# Side-chain replacements in a nanobody directed at an actinomycete RidA protein

The starting design is a 125-residue nanobody modelled against a RidA family protein from Actinomycetes, where it rests mainly on loops. All structures and binding outcomes described here come from computation, and none has been measured.

Target sequence: MTDQILTYATAPHPYTPAVAAGDLVFVSGRLGVKDGKFVDGGAAAEAKQALDNAERELASFGLDLTHLVKATIFLADIEDLQPVNQVYMAAVPEPRPARSCVAVAELPFGGLVEIELIASRTKQG

Starting nanobody: DVQLVESGGGSVQAGGSLRLSCAASGKTDSIKIVGWFRQAPGKEREGVAAGFVAGDRAYYADSVKGRFTVSLDNAENTVYLQMNSLKPEDTALYYCAALLDAEHALDPFYGYDYWGQGTQVTVSS

In silico complex, binder last:
């Protein structure tokens, strides 16, 4: 699985959903989308759904959120940091990965949260 | 499987308005995102607007923000592009397109599966 690439190829995309490179699995940023729309409930709800979506991608490699080594959280509004932290801490078990969290000018489709993850196949929980 | 037909194009003076329609037929339940694109002569096709069919949020290219609005009539399987304050630079062939996999769509203007034939918009100074 060192070179496995997970693709969703009904049409060309400018990115790959997830890529394994050696020990590391890089998961493209995920939005809080379910059933063809952003979930209701604001940034906290979108963060929870984004983590659920990313966890499904990790499962394709036999991994889960205990394998995370890095998380990057992009926010549309930095004021959402506290509610997003509450969701993140509930979902991501200790020891938690290294993390960046920043506000950006805009997210795709007008999303409130986007979460990018890097996991290690050999990380011990 | 999905057919898209644009209408509502035409000629208008600068500062005017037009409303484009995109009628969908076939397996319309599979459509999750509709996008509007345009192509001026000698230029590459560019994204104009995109929105989730099930949601009320839409994403707009910077050049059209505040002037263009996407709306949806689910009963008629039709998506509209309201174009206000039109400029000569908006002159182009306008296309609608449908995207089926909303959960993995991270770029609002790539990955579209089905395309219409286009409707011409001409804005004179």
């Amino acid at each position: 699985m060192t070179d496995q690439i997970l693709t969703y190829a009904t049409a060309p995309h400018p990115y790959t959903p997830a890529v394994a490179a050696g020990d590391l699995v890089f998961v493209s940023g995920r939005l809080g989308v379910k059933d063809g729309k952003f979930v209701d409930g604001g940034a906290a709800a979108e963060a929870k759904q984004a983590l659920d979506n990313a966890e499904r991608e990790l499962a394709s490699f036999g991994l889960d959120l205990t394998h995370l080594v890095k998380a990057t959280i992009f926010l549309a509004d930095i004021e959402d940091l506290q509610p997003v932290n509450q969701v993140y801490m509930a979902a991501v078990p200790e020891p938690r990965p290294a993390r960046s969290c920043v506000a950006v000018a805009e997210l795709p489709f007008g999303g409130l949260v986007e979460i990018e993850l890097i996991a290690s196949r050999t990380k011990q929980g | 499987d999905v057919q898209l037909v644009e209408s509502g194009g035409g000629s208008v003076q600068a500062g005017g308005s037009l409303r484009l329609s995109c009628a969908a037929s076939g397996k319309t339940d599979s459509i999750k995102i509709v996008g509007w694109f345009r192509q001026a002569p000698g230029k590459e096709r560019e994204g104009v607007a995109a929105g989730f069919v099930a949601g009320d949020r839409a994403y707009y290219a910077d050049s059209v923000k505040g002037r263009f609005t996407v709306s949806l009539d689910n009963a008629e399987n039709t998506v509209y592009l309201q174009m206000n304050s039109l400029k000569p630079e908006d002159t182009a062939l306008y296309y609608c397109a449908a995207l089926l996999d909303a959960e993995h769509a991270l770029d609002p203007f790539y990955g579209y599966d089905y395309w219409g034939q286009g409707t011409q918009v001409t804005v004179s100074s």

Numbering is sequential along each chain and follows no antibody scheme. Binder residues from all three complementarity-determining regions (CDRs) gather around target Phe109, while CDR3 also lies along the target's N-terminal loop. Binder Arg57, Lys65 and Glu103 form salt bridges with target Glu46, Glu106 and Arg56, respectively. Each variant is made from and compared with the baseline, the best design so far.

## CDR2 and the target loops

The first variant has proline in place of Phe52, whose ring lies against target Val33, Gly36, Lys37, Phe38 and Phe109. The predicted interaction loses much of the baseline's strength. No reliable binding pose emerges. Losing the broad aromatic surface probably matters, and proline may also distort CDR2.

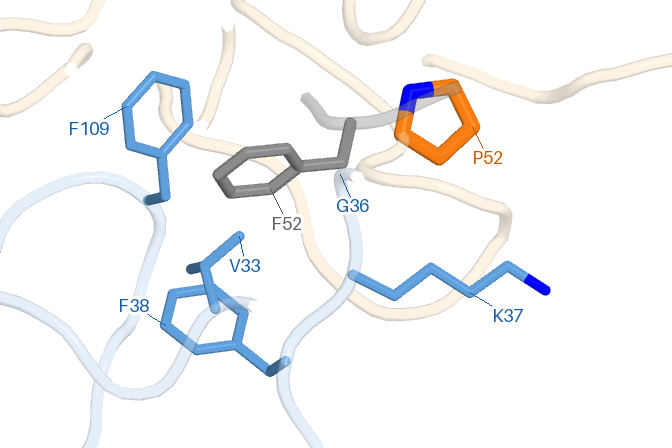
Proline (orange) in place of binder Phe52 (gray), with target Val33, Gly36, Lys37, Phe38 and Phe109 (blue). Dashes in these pictures mark polar contacts in a single prediction; the discussion ignores those that don't recur across predictions.

Glycine in place of Ala54 removes a methyl group from a residue touching target Lys37. This replacement is expected to leave binding about the same and is not kept. Gly54 only grazes target Gly36 and Lys37, suggesting that the methyl contributes little.

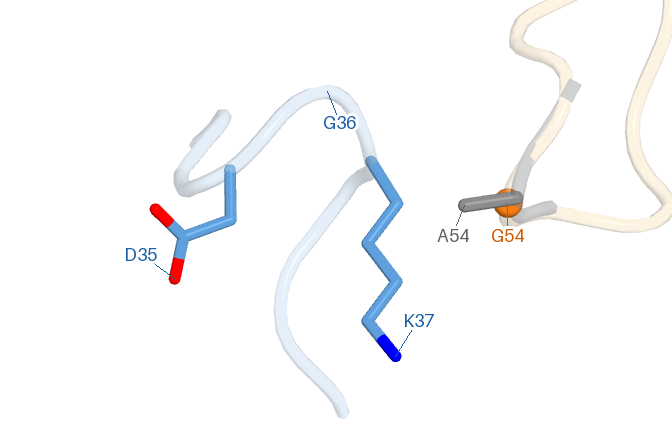
Glycine in place of binder Ala54, with target Asp35, Gly36 and Lys37.

Serine in place of Tyr59 removes a ring that rests on target Phe109. The variant is predicted to bind better and becomes the baseline. Ser59 hydrogen-bonds to the backbone of target Phe109; elsewhere, binder His104 gains packing against target Glu57 and binder Phe52 leaves target Lys37. A short hydroxyl side chain apparently suits this backbone better than a bulky ring.

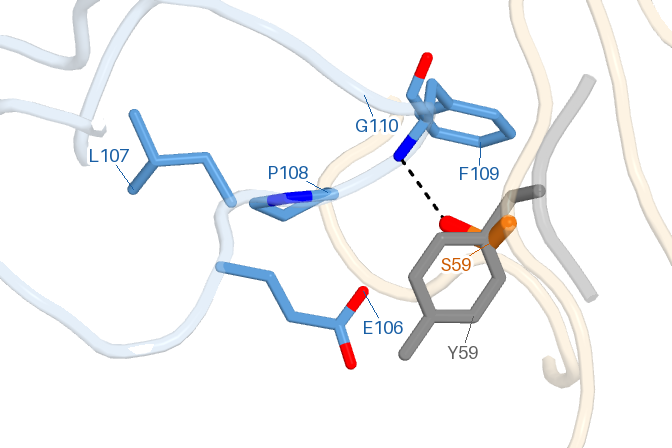
Serine in place of binder Tyr59, with target Glu106 through Gly110.

## The margins of CDR3 and CDR2

Tyrosine in place of Asp101 alters a CDR3 position with no lasting target contact. The modelled hold is neither appreciably tighter nor looser, so aspartate stays. The tyrosine finds no steady partner either, which probably explains the indifference.

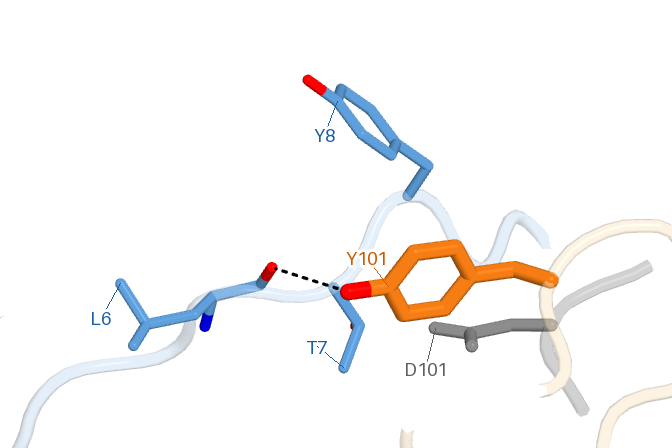
Tyrosine in place of binder Asp101, with target Leu6, Thr7 and Tyr8.

Proline in place of Ala58 changes a CDR2 residue that brushes target Phe109 and Gly110. This variant is predicted to bind more loosely than the baseline and is set aside. Pro58 makes no steady contact, and binder Tyr110 loses target His13. Proline's constrained backbone and missing amide hydrogen may disturb the segment carrying binder Arg57 and Ser59.

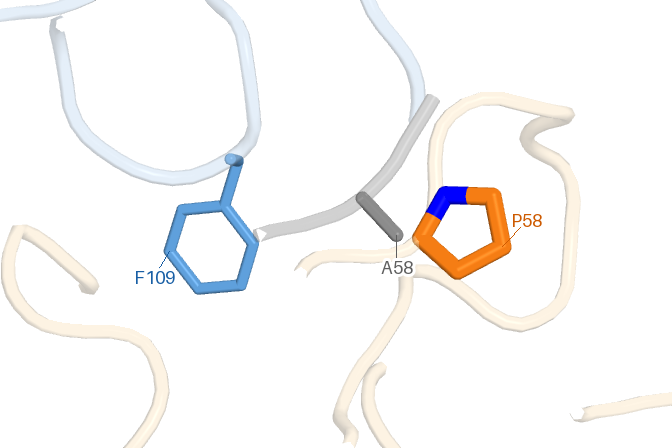
Proline in place of binder Ala58, with target Phe109.

Threonine in place of Ala58 puts a branched side chain at the same lightly engaged position. It makes the nanobody a better predicted binder and is carried forward. Thr58 still only brushes target Phe109 and Gly110, but binder Ala50 and Ser59 now pack against target Phe109, and binder Lys32 against target Gly36. Binder Arg57, His104 and Ala105 each give up an interaction. The benefit seems indirect, perhaps because threonine favors an extended backbone.

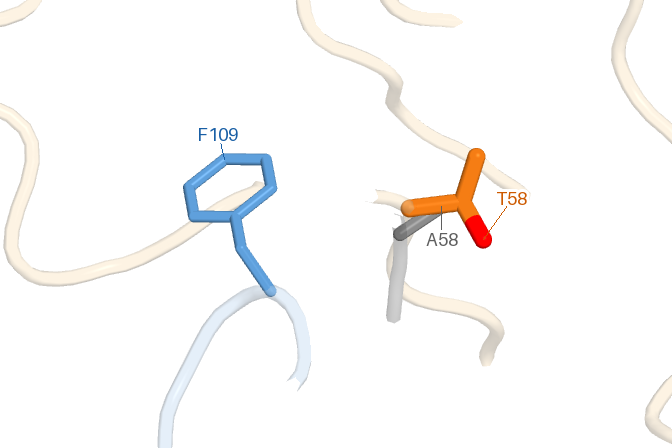
Threonine in place of binder Ala58, with target Phe109.

## The CDR3 and CDR1 surface

Tyrosine in place of Ala105 enlarges a CDR3 residue that now only skims target Tyr15, Leu31 and Phe109. The computed interaction gains strength over the baseline, and the replacement is retained. Tyr105 hydrogen-bonds to target Thr7 and the backbone of target Tyr8, and lies against target Tyr8, Ala9, His13, Tyr15 and Pro17. Neighboring binder His104 and Leu106 exchange some contacts. The ring likely covers loop surface beyond alanine's reach, with hydrogen bonds securing it.

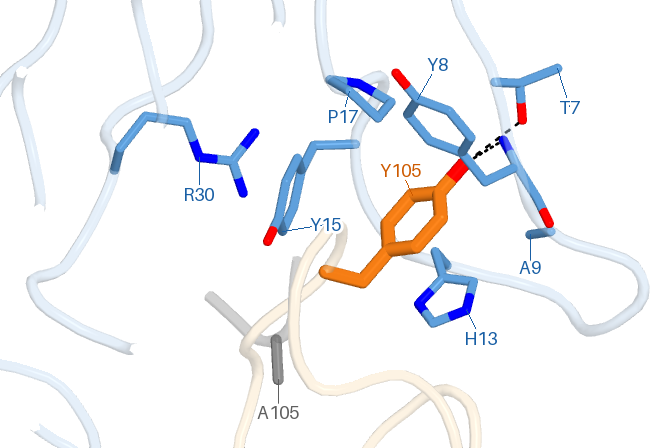
Tyrosine in place of binder Ala105, with target Thr7, Tyr8, Ala9, His13, Tyr15 and Pro17.

Valine in place of Ile33 shortens a CDR1 side chain touching target Phe109. Introducing it is predicted to leave binding essentially intact, and the baseline stands. Valine keeps the contact, so the extra carbon appears dispensable.

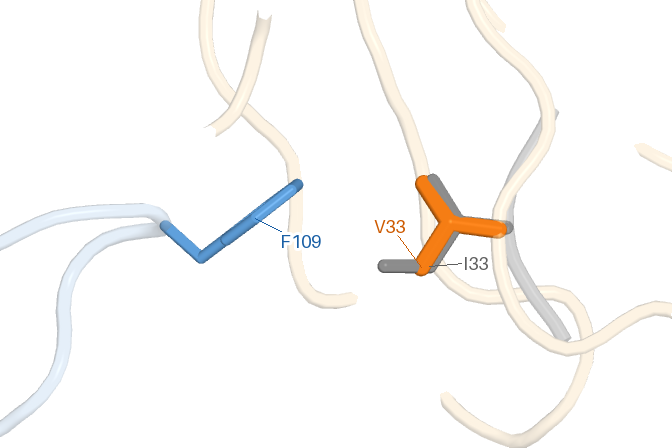
Valine in place of binder Ile33, with target Phe109.

The next variant has tyrosine in place of Leu106, which contacts target Leu31, Val33 and Phe109 and hydrogen-bonds through its backbone to target Tyr15. The prediction shows no clear gain or loss, so leucine remains. Tyr106 keeps the hydrogen bond and rests on target Arg30, Leu31 and Val33. Either side chain seems to supply enough nonpolar surface.

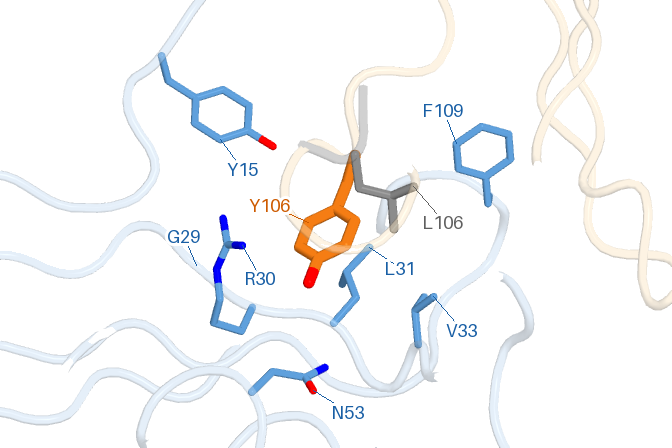
Tyrosine in place of binder Leu106, with target Tyr15, Arg30, Leu31, Val33 and Phe109.

## Around target Phe109 and the N-terminal loop

Aspartate in place of Ser59 adds charge to a residue that touches target Phe109 and bonds to its backbone. The modelled hold becomes far looser, and serine stays. Asp59 preserves both interactions but sits near target Glu106, while binder Ala54 and Pro108 each lose a contact. Repulsion between the two carboxylates is the likely cause.

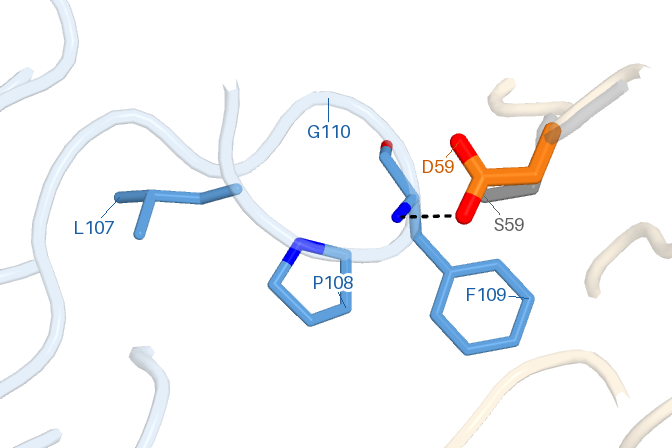
Aspartate in place of binder Ser59, with target Leu107 through Gly110.

Isoleucine in place of Phe52 exchanges the ring spanning target Val33, Gly36, Phe38 and Phe109 for an aliphatic group. Predicted binding is much weaker than the baseline's, and the variant is discarded. Ile52 reaches only target Phe38 and Phe109, and binder His104 and Tyr105 lose hydrogen bonds. Together with the proline result, this suggests that the site needs a broad ring as well as hydrophobicity.

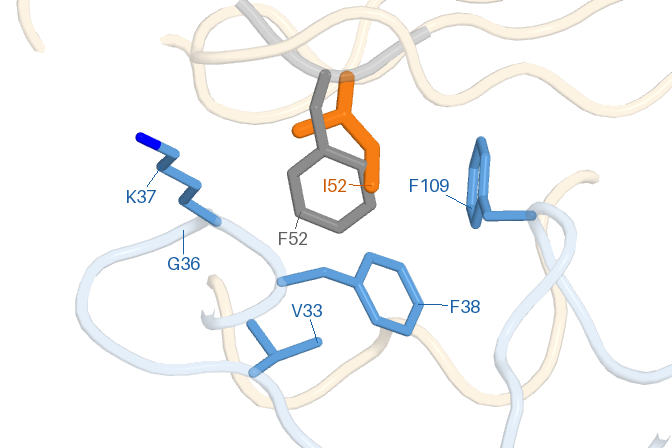
Isoleucine in place of binder Phe52, with target Val33, Gly36, Lys37, Phe38 and Phe109.

Asparagine in place of Tyr110 puts a small amide where a CDR3 ring meets target Pro14. It makes the nanobody a far worse predicted binder and is not adopted. Asn110 still touches target Pro14, but binder Tyr105 loses both hydrogen bonds and its packing against target Tyr8. The ring at binder position 110 may help hold CDR3 in register with the target loop.

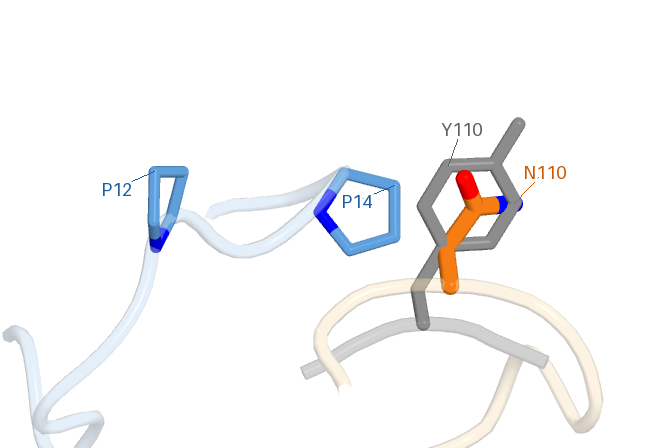
Asparagine in place of binder Tyr110, with target Pro12 and Pro14.

Glutamine in place of Leu106 makes polar a side chain lying against target Leu31, Val33 and Phe109. The computed interaction loses a great deal of strength, leaving the baseline unchanged. Gln106 keeps the backbone bond to target Tyr15 and adds a hydrogen bond to the backbone of target Gly29, but its nonpolar contacts disappear. The added bond apparently cannot repay the packing that leucine and tyrosine both provide.

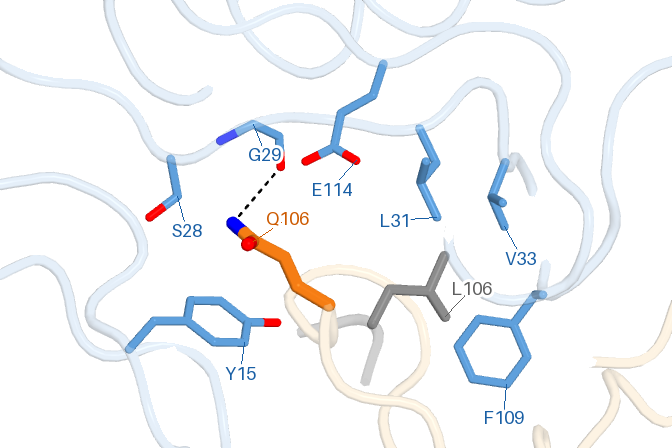
Glutamine in place of binder Leu106, with target Tyr15, Gly29, Leu31, Val33 and Phe109.

Methionine in place of Ile33 brings a longer, unbranched chain to the contact with target Phe109. Introducing it is expected to lower binding sharply, so isoleucine stays. Met33 still touches target Phe109, but binder Ser59 loses its hydrogen bond to that residue. Because valine is tolerated, a compact, β-branched shape may be what keeps this cluster aligned.

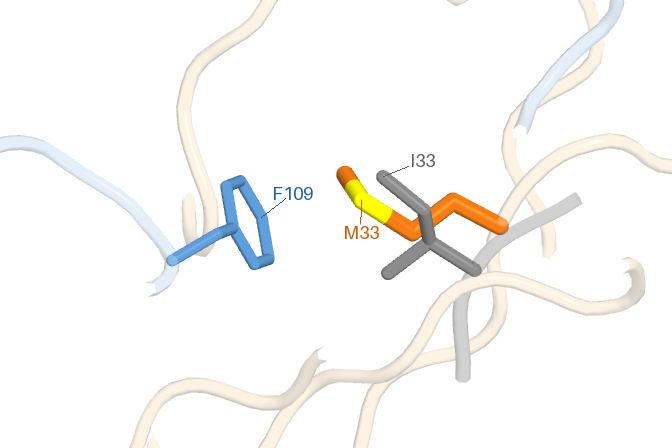
Methionine in place of binder Ile33, with target Phe109.

Arginine in place of Leu99 lengthens and charges a CDR3 residue that has no steady target contact. The variant is predicted to bind better and is kept. Arg99 reaches target His13, and binder Glu103, His104 and Leu106 gain packing against target Asn53, Pro17 and Gly29, respectively. Binder His104 also loses hydrogen bonds, and binder Leu106 leaves target Phe109. Arginine's reach plausibly helps, although its direct contact cannot be separated from these wider shifts.

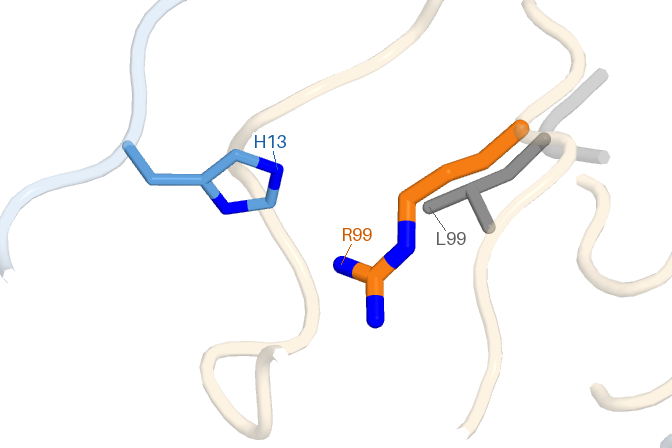
Arginine in place of binder Leu99, with target His13.

## The interface as a whole

The best design combines Thr58, Ser59, Arg99 and Tyr105. It is predicted to bind far better than the starting design, with a confidently modelled interface.

Final nanobody: DVQLVESGGGSVQAGGSLRLSCAASGKTDSIKIVGWFRQAPGKEREGVAAGFVAGDRTSYADSVKGRFTVSLDNAENTVYLQMNSLKPEDTALYYCAARLDAEHYLDPFYGYDYWGQGTQVTVSS

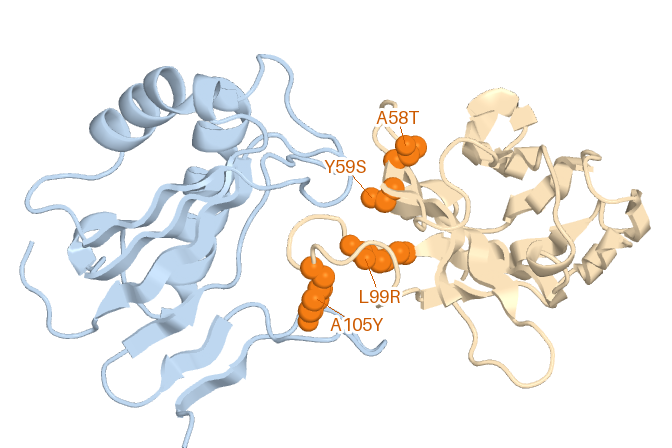
The final complex, with the target in pale blue, the binder in pale orange and the side chains that differ from the start as orange spheres.

The predictions favor a binder that holds two target regions. Around target Phe109 and Phe38, they favor an aromatic ring at binder position 52, isoleucine or valine at 33, threonine at 58, and a small, neutral hydrogen-bonding residue at 59. Along the target's N-terminal loop, they favor tyrosines at binder positions 105 and 110 and arginine at 99. Between these regions, binder position 106 needs nonpolar bulk against target Leu31. The starting salt bridges persist, although no variant tests them directly.

The same predictions argue against proline at binder positions 52 and 58, loss of the ring at 52 or 110, negative charge at 59, methionine at 33 and a polar amide at 106. The replacements tried at binder positions 54 and 101, which make little or no contact, offer no predicted benefit.